The binder covered a largely helical face of the bacterial large ribosomal subunit protein uL22, where hydrophobic side chains lay among lysines and acidic residues, with loops at one edge.

Target sequence: MEYQATTKYIRTSTRKVRLIADAIRGKRVDRAIAILAMTPKIAAEPILKTLLSAIANAKKTVADAHTLGITQIIVMGGPVMKRFHAVSRGMAHAYKKRMTHVKIVIEEKGDQPSSKAGK

Starting antibody Fv: VH: QVQLVQSGGEVKKPGASVKVSCKASGYTDDLYPISWVRQAPGQGLEWMGWIFIFGGVTKYAQKVQGRVSMTIDTHTSTANMELRSLRSDDTAVYYCAKLLLSMFVVSEEQLEDVWGQGTTVTVSS VL: DVVMTQSPLSLPVTLGQPASISCRSSQSLVSFSGDSDLSWFQQRPGQSPRRLIYKASSRASGVPDRFSGSGSGTDFTLKISRVEAEDVGVYYCMQEAQWPITFGGGTKVEIK

This is the structural model for those sequences.
Amino acid sequence: MEYQATTKYIRTSTRKVRLIADAIRGKRVDRAIAILAMTPKIAAEPILKTLLSAIANAKKTVADAHTLGITQIIVMGGPVMKRFHAVSRGMAHAYKKRMTHVKIVIEEKGDQPSSKAGK
Amino acid sequence: QVQLVQSGGEVKKPGASVKVSCKASGYTDDLYPISWVRQAPGQGLEWMGWIFIFGGVTKYAQKVQGRVSMTIDTHTSTANMELRSLRSDDTAVYYCAKLLLSMFVVSEEQLEDVWGQGTTVTVSS
Amino acid sequence: DVVMTQSPLSLPVTLGQPASISCRSSQSLVSFSGDSDLSWFQQRPGQSPRRLIYKASSRASGVPDRFSGSGSGTDFTLKISRVEAEDVGVYYCMQEAQWPITFGGGTKVEIK
Repeated sequence: MEYQATTKYIRTSTRKVRLIADAIRGKRVDRAIAILAMTPKIAAEPILKTLLSAIANAKKTVADAHTLGITQIIVMGGPVMKRFHAVSRGMAHAYKKRMTHVKIVIEEKGDQPSSKAGK
Repeated sequence: QVQLVQSGGEVKKPGASVKVSCKASGYTDDLYPISWVRQAPGQGLEWMGWIFIFGGVTKYAQKVQGRVSMTIDTHTSTANMELRSLRSDDTAVYYCAKLLLSMFVVSEEQLEDVWGQGTTVTVSS
Repeated sequence: DVVMTQSPLSLPVTLGQPASISCRSSQSLVSFSGDSDLSWFQQRPGQSPRRLIYKASSRASGVPDRFSGSGSGTDFTLKISRVEAEDVGVYYCMQEAQWPITFGGGTKVEIK
């Protein structure tokens, strides 16, 4: 059974988010949390919140959520950031060129150790 | 409501270790961290680290990295912090706290901090 | 580490008068959501700390409306519109935008 969550309009660059997503793709959820805890908070936070939301959804039906594994992380680029001169929202100039969206899908992995979960 | 009750104060010699316990009453949710914060006499607050209850994942402040171990026993709802190789500048009140950090809050129900009463650790030669 | 600088370090105030405490961070505290990850805590004598403000300007549950927070990015202010005797204590700002979490050095509020 699949469980998922999505976070939209992340201001962190798509490149940074993809690097972190690649590091946790295919990992068991407890291992992914450990990796994110070693990652700089500003870049890790949106991914961790998305993962925790997916885990919370799974806990509604799964007794032991520690066996869940990440089967998909989809990182999508958003719209290009507006320039400061044309339309001002105070600090909007020089912001990232695009906003990022992240979707995380998790599934039960059975009894396998996290290091052997594969992709 | 969750309450955090800490173990009693301790007096230690330099080089020893101390273990401070933090028992949660009414504790049912494991998707948030327990933080440890200390306060030396007459000084401000210093964050030592957190343990994320789900999976037991830890993050330690660099100043105490290598000397500290944080664990949680979900059966007894007890978090433990052990600080090894004690020095006189480790003399402080040690707090455990359900300290709401935005990256761990996924629902509005988690909007209230809970602090333990504090545990005084005195390190004297 | 993000350095949090508070001023003043000591703030004697007259009952019923306003008080203002400043906190400056060495780096921006803006999160991925656009909020500033800055909280204010109060520690009354002999007690554990208590959160007053989160996300720079939001009052925590049960906090009187005489407490307000403002600011964004790197500059933040806690205001007490009318100081009461129970407001004596030390006030700390705290950032959670980056690891490690860091607190300001504190501002001691006293009744003069």

All structures and binding outcomes described here were computed, not measured in a laboratory. Binder residues carry H: or L: for the heavy or light chain, unprefixed residues belong to the target, and numbering is sequential along each chain.

At the start, H:Leu31, H:Phe52 and H:Phe54 covered a hydrophobic patch around Ile33, Leu52 and Ile55. CDR-H3 lay against Glu45, Leu48 and Lys49, while the light chain reached Lys41 and Pro46. Each mutant was made from, and compared with, the best design so far, called the incumbent.

The combination of H:Phe54→Ser, H:Phe104→Arg and L:Phe32→Ala was a large predicted loss for binding. The rings had rested on the Ile33 patch, on Leu48 and around Pro46, respectively. The mutant could not be placed reliably on the target. Losing so much hydrophobic surface was a plausible cause, though no single mutation could be blamed.

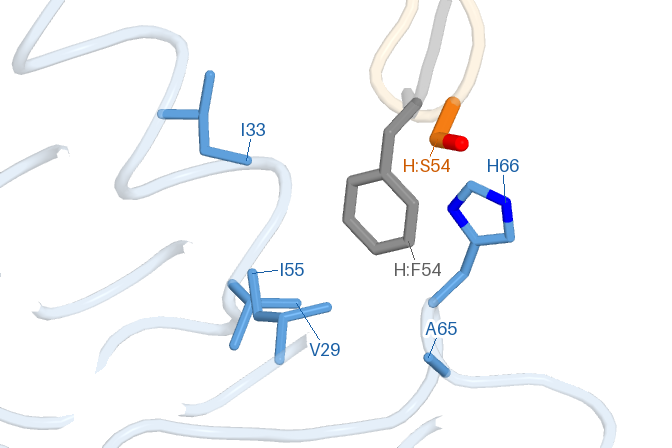
H:Phe54→Ser overlaid on the incumbent's pose, with the old side chain gray, the new one orange, and target residues including Val29, Ile33 and Ile55 blue. In every panel, a dashed line is a polar contact in that particular model; a bond that most other predictions lack is treated as absent in the text.

The computed effect of H:Gly55→Ala, H:Ser102→Leu and L:Glu96→Asp on binding was positive, and this mutant became the incumbent. The new methyl group of H:Ala55 settled against Asp30 and Ile33, perhaps filling space that glycine had left empty. H:Leu102 gave up serine's hydrogen bond to Glu45 but kept the backbone bond to Lys49, as L:Asp96 did to Lys41. Elsewhere, L:Phe32 gained a backbone-to-backbone hydrogen bond with Arg11, and L:Asp37 lost its salt bridge with Lys41.

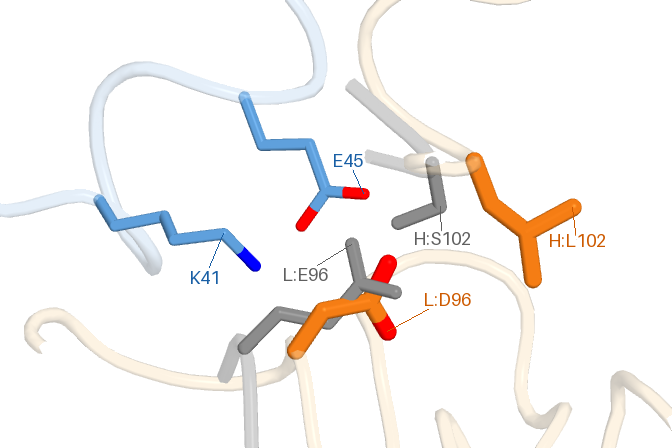
H:Ser102→Leu and L:Glu96→Asp with target Lys41 and Glu45.

For binding to the target, H:Asp30→Trp, L:Phe32→Met and L:Gly34→Trp were predicted to be strongly detrimental. H:Trp30 found no lasting contact to replace the salt bridge with Lys59. L:Met32 touched Thr12 and Pro46 without the backbone bond to Arg11, while L:Trp34 leaned on that arginine. The heavy chain also lost packing against Leu52, Ile55 and Ala56, suggesting that a contact at the rim could not repay a loosened hydrophobic center.

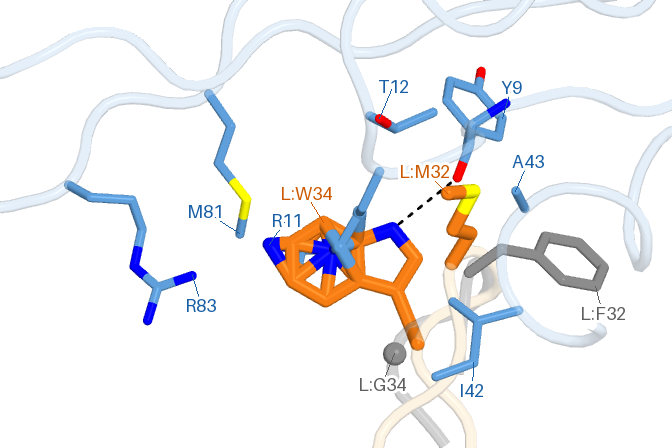
L:Phe32→Met and L:Gly34→Trp near target Tyr9, Arg11, Thr12 and Ile42.

With H:Leu31→Lys and L:Phe32→Ile, predicted affinity decreased sharply. No dependable bound structure emerged. H:Leu31 had nestled against Ile55, Ala56 and Lys59, so lysine probably brought an unwelcome charge to a nonpolar spot beside another lysine. The branched L:Ile32 may also have fitted poorly where a flat ring had lain.

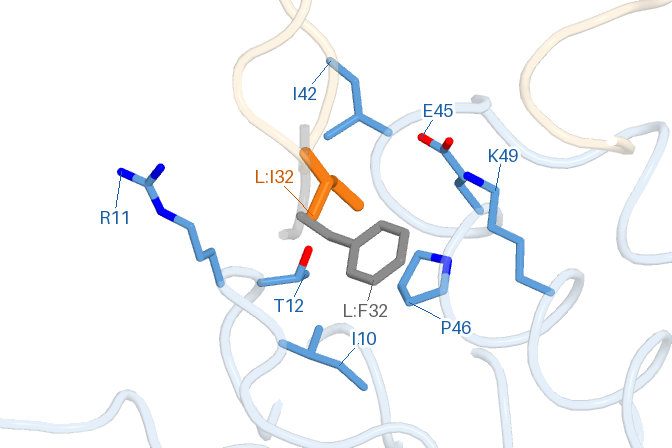
L:Phe32→Ile near target Ile10, Arg11, Glu45 and Pro46.

H:Val105→Ile with L:Ser33→Asp rendered the modeled binder far less sticky toward the target. H:Val105 had bonded to Lys49 through its backbone, and L:Ser33 had only grazed Arg11. Isoleucine could in principle keep that bond, and aspartate could pair with arginine. With no trustworthy placement for the mutant, the contacts left the result unexplained.

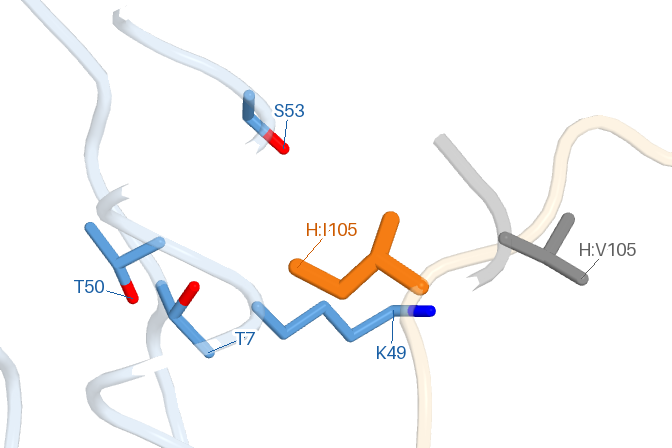
H:Val105→Ile overlaid on the incumbent's pose, near target Lys49, Thr50 and Ser53.

Modeled next were H:Asp30→Tyr, H:Val106→Ser and L:Phe32→Leu, which appeared to impair binding severely. The new geometry was uncertain, but tyrosine removed the charge that had paired with Lys59, and serine put a hydroxyl where valine had met Leu52 and Ser53. Either could have mattered, and the share of L:Leu32 could not be separated out.

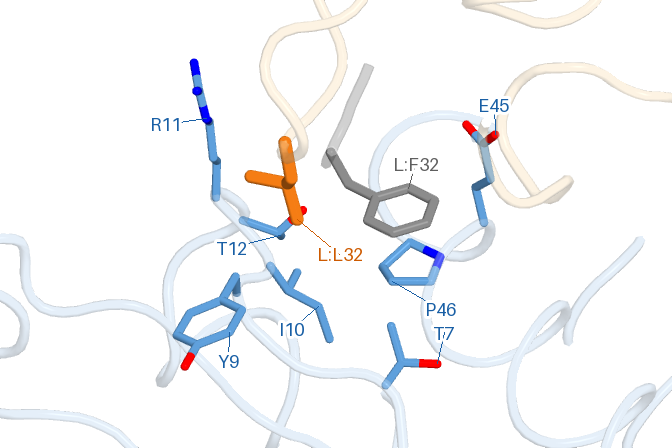
L:Phe32→Leu overlaid on the incumbent's pose, near target Ile10, Arg11 and Pro46.

L:Phe32→Leu paired with L:Trp99→Tyr was a predicted gain for binding, and both were carried forward. Leucine kept Pro46 and took up Thr12 and Ile42, relinquishing the ring's other contacts and the Arg11 bond. L:Tyr99 lay against Lys41 as tryptophan had, while H:Phe54 slipped off Ile55. The smaller side chains may have fitted more easily, although the contacts gave no clear reason. Leucine was evidently acceptable here, which shifted suspicion for the previous result toward its heavy-chain companions.

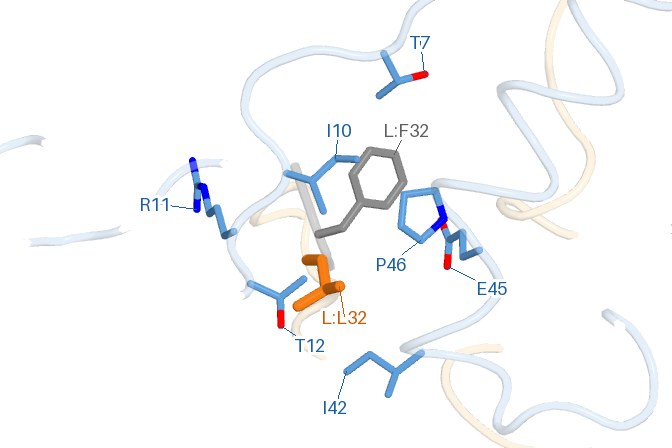
L:Phe32→Leu near target Arg11, Thr12, Ile42 and Pro46.

The predicted effect of H:Val105→Thr and the reversion L:Tyr99→Trp on binding was strongly negative. H:Thr105 only brushed Lys49, losing the backbone hydrogen bond, and H:Val106 also lost its packing there. L:Trp99 still met Lys41, while H:Phe54 regained Ile55 and H:Met103 regained Leu48. Either the looser hold on Lys49 or the bulkier ring beside Lys41 could have been responsible.

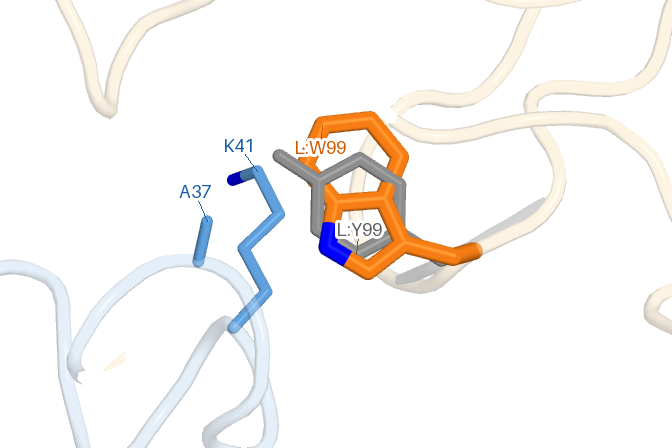
L:Tyr99→Trp with target Ala37 and Lys41.

For binding, H:Lys59→Leu and H:Val105→Glu were computed to be highly detrimental. The binder had no convincing position on the target. Leucine could not reproduce the hydrogen bond from H:Lys59 to the backbone of Ala37. Glutamate might have attracted Lys49, but valine had engaged that residue through its main chain, so the acid was not necessarily positioned to form a salt bridge.

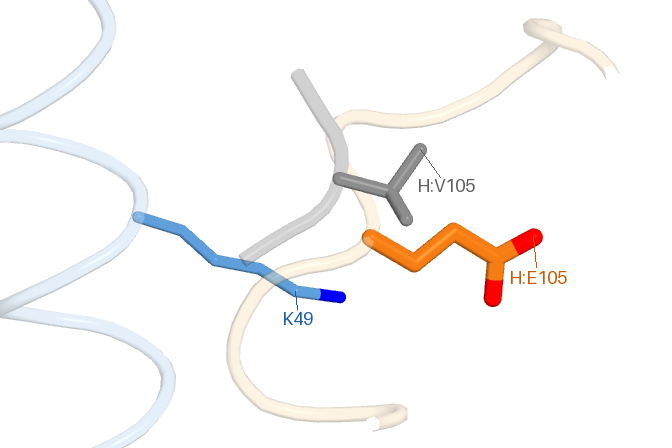
H:Val105→Glu with target Lys49.

The mutant carrying H:Phe54→Tyr and H:Phe104→Ser had greatly decreased predicted affinity. Its bound arrangement was unresolved. H:Phe54 had sat among Val29, Ile33, Ala65 and His66, where an added hydroxyl might have been costly to bury. Serine was also a poor substitute for the ring covering Leu48, so tyrosine was not shown to be harmful by itself.

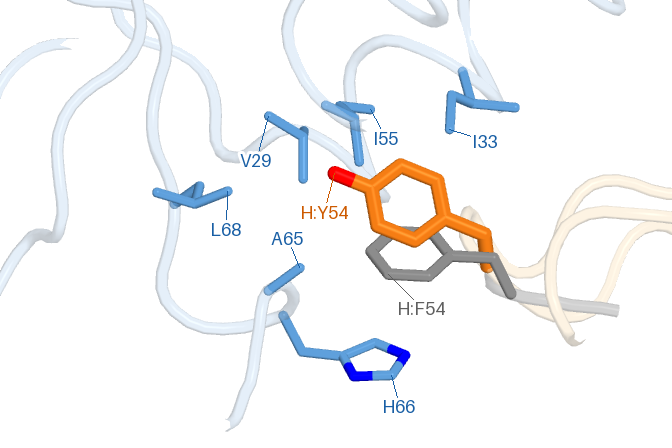
H:Phe54→Tyr overlaid on the incumbent's pose, near target Val29, Ile33, Ala65 and His66.

Together, H:Leu102→Gln, H:Val105→Glu and L:Leu32→Tyr were predicted to make the binder much less sticky. Both heavy-chain residues had held Lys49 by their backbones, and L:Leu32 had fitted among Thr12, Ile42 and Pro46. No reliable complex was obtained. Polar side chains may have unsettled CDR-H3, or tyrosine may have crowded the light-chain site.

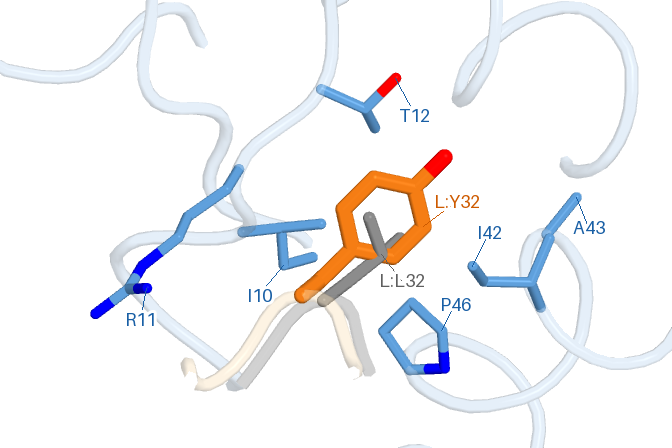
L:Leu32→Tyr overlaid on the incumbent's pose, near target Thr12, Ile42 and Pro46.

When H:Leu31→Asp, H:Val106→Ile and L:Ser31→Ile were modeled, they appeared to impair binding greatly. New contacts could not be assigned with confidence. H:Val106 had rested on Lys49, and L:Ser31 had scarcely reached Glu45. Both charges had now appeared at H:31 in poor mutants, suggesting that nonpolar cover for Ile55 and Ala56 mattered more than complementing Lys59.

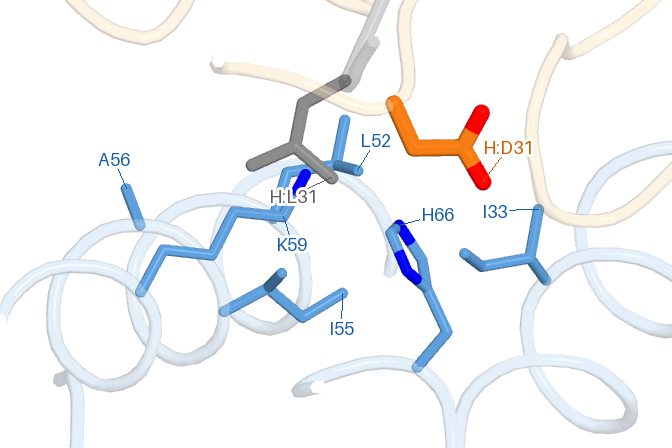
H:Leu31→Asp near target Ile55, Ala56 and Lys59.

L:Val30→Leu with L:Leu32→Ser was roughly binding-neutral in the prediction, and the incumbent stayed. L:30 remained at the fringe of Ile42. Serine kept Pro46, shed the packing on Thr12 and Ile42, and restored the backbone bond with Arg11, while H:Val105 lost its bond to Lys49. These changes may have offset one another, and a small polar residue seemed tolerable at L:32.

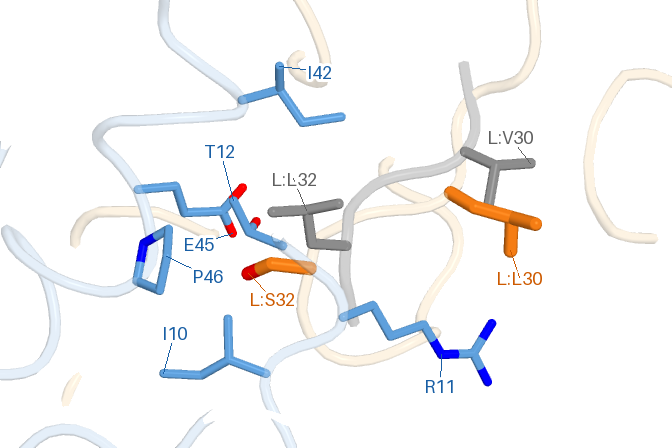
L:Leu32→Ser and L:Val30→Leu near target Arg11, Ile42 and Pro46.

The modeled effect of H:Trp50→Leu and H:Phe54→Leu on binding was sharply negative. H:Leu50 lost a marginal contact with Ala37. H:Leu54 met Asp30 and His66 but no longer Val29, Ile33 or Ala65. The binder shifted, losing packing at Ala56, Leu52 and Thr12, which suggested that one or both rings had helped seat the whole interface.

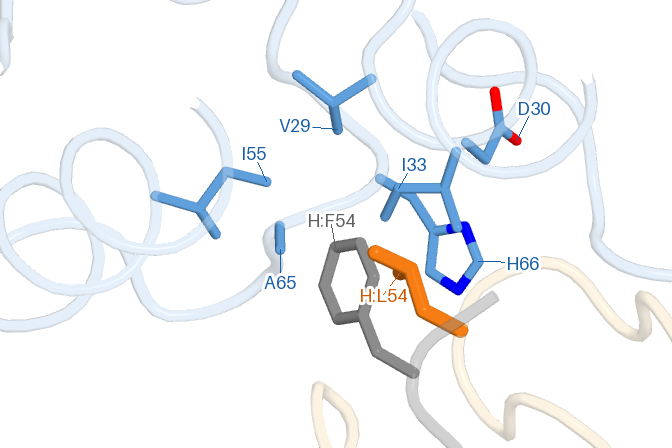
H:Phe54→Leu near target Val29, Asp30, Ile33 and His66.

For predicted binding, H:Leu31→Phe, H:Leu102→Phe and L:Leu32→Phe were detrimental. H:Phe31 exchanged Ala56 for Ala65, H:Phe102 kept the backbone bond to Lys49, and L:Phe32 recovered most of its earlier contacts. H:Asp29 gained a salt bridge with Lys59, H:Met103 reached Leu48, and H:Val106 moved from Lys49 to Ser53. These contacts did not explain the decline.

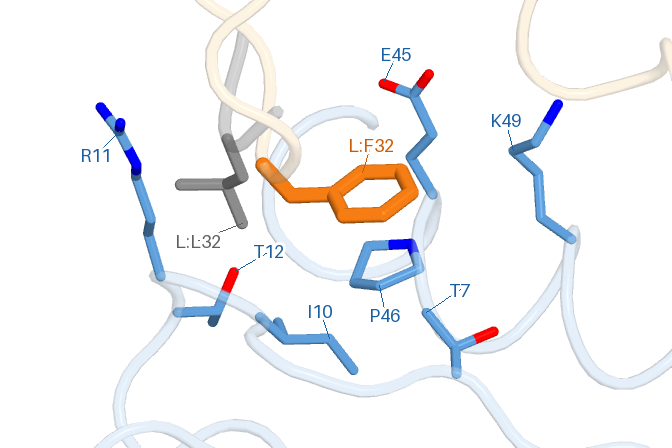
L:Leu32→Phe near target Ile10, Arg11, Glu45, Pro46 and Lys49.

With H:Phe54→Ile and H:Leu102→Tyr, computed affinity fell steeply. H:Ile54 retained only Ala65, while H:Tyr102 preserved the backbone bond to Lys49. Heavy-chain packing appeared at Ala37, Leu48 and Leu52, and L:Leu32 left Thr12. As with leucine at H:54, the likeliest reading was that an aliphatic side chain could not fill the ring's site.

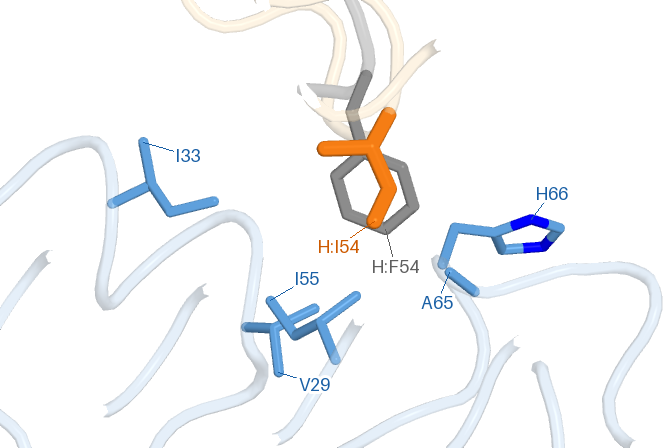
H:Phe54→Ile near target Val29, Ile33, Ala65 and His66.

H:Val105→Thr, L:Leu32→Asn and L:Pro100→Asp rendered the modeled binder stickier, and the mutant became the incumbent. L:Asn32 stayed against Pro46 while hydrogen-bonding to Thr12 and the backbones of Arg11 and Ile42, so its amide plausibly satisfied polar groups that leucine could only cover. L:Asp100, like proline, made no persistent contact, but may have let CDR-L3 adjust: the L:Ala97 backbone now bonded to Lys41, and L:Tyr99 to the backbone of Leu36. H:Phe54 regained Ile55. H:Thr105 again only skimmed Lys49, so that backbone bond was dispensable in this setting.

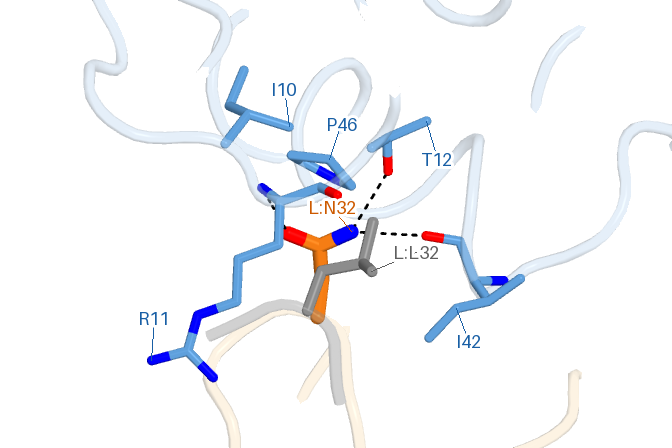
L:Leu32→Asn near target Arg11, Thr12, Ile42 and Pro46.

This mutant was the best design overall, with a confidently modeled interface and far better predicted binding than the start. It had accumulated H:Gly55→Ala, H:Ser102→Leu, H:Val105→Thr, L:Phe32→Asn, L:Glu96→Asp, L:Trp99→Tyr and L:Pro100→Asp.

Final sequence: VH: QVQLVQSGGEVKKPGASVKVSCKASGYTDDLYPISWVRQAPGQGLEWMGWIFIFAGVTKYAQKVQGRVSMTIDTHTSTANMELRSLRSDDTAVYYCAKLLLLMFTVSEEQLEDVWGQGTTVTVSS VL: DVVMTQSPLSLPVTLGQPASISCRSSQSLVSNSGDSDLSWFQQRPGQSPRRLIYKASSRASGVPDRFSGSGSGTDFTLKISRVEAEDVGVYYCMQDAQYDITFGGGTKVEIK

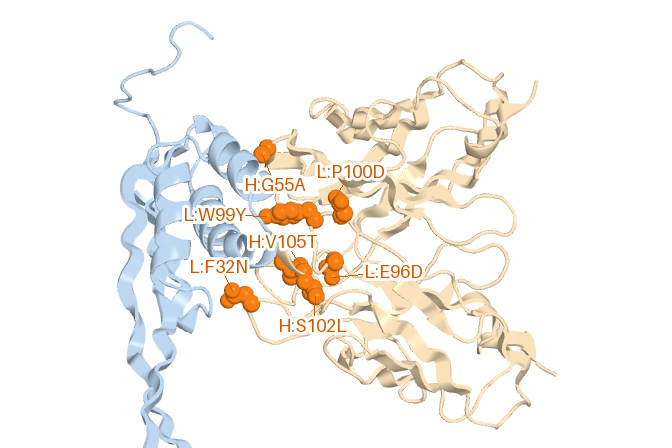
The final complex, with the target pale blue, the binder pale orange, and side chains that differ from the start as orange spheres.

No mutation was tested alone, so the preferences at each position remained inferences. On the heavy chain, the predictions favored close hydrophobic cover of the helices: phenylalanine at H:54 among Val29, Ile33 and Ile55, leucine at H:31, and alanine at H:55, supported by H:Phe52 and H:Val57. They favored keeping H:Met103, H:Phe104 and H:Val106 nonpolar along the stretch from Lys41 to Leu52, with an acid at H:30 facing Lys59. H:102 held Lys49 through its backbone with several different side chains.

On the light chain, the predictions favored hydrogen bonding: a compact amide at L:32 beside Arg11 and Thr12, tyrosine at L:99, and L:Asp37 and the CDR-L3 backbone gathered around Lys41. They weighed against replacing H:Phe54, putting a charge at H:31 or glutamate at H:105, making H:104 polar, and trading H:Asp30 or the interface leucines for bulky aromatic rings.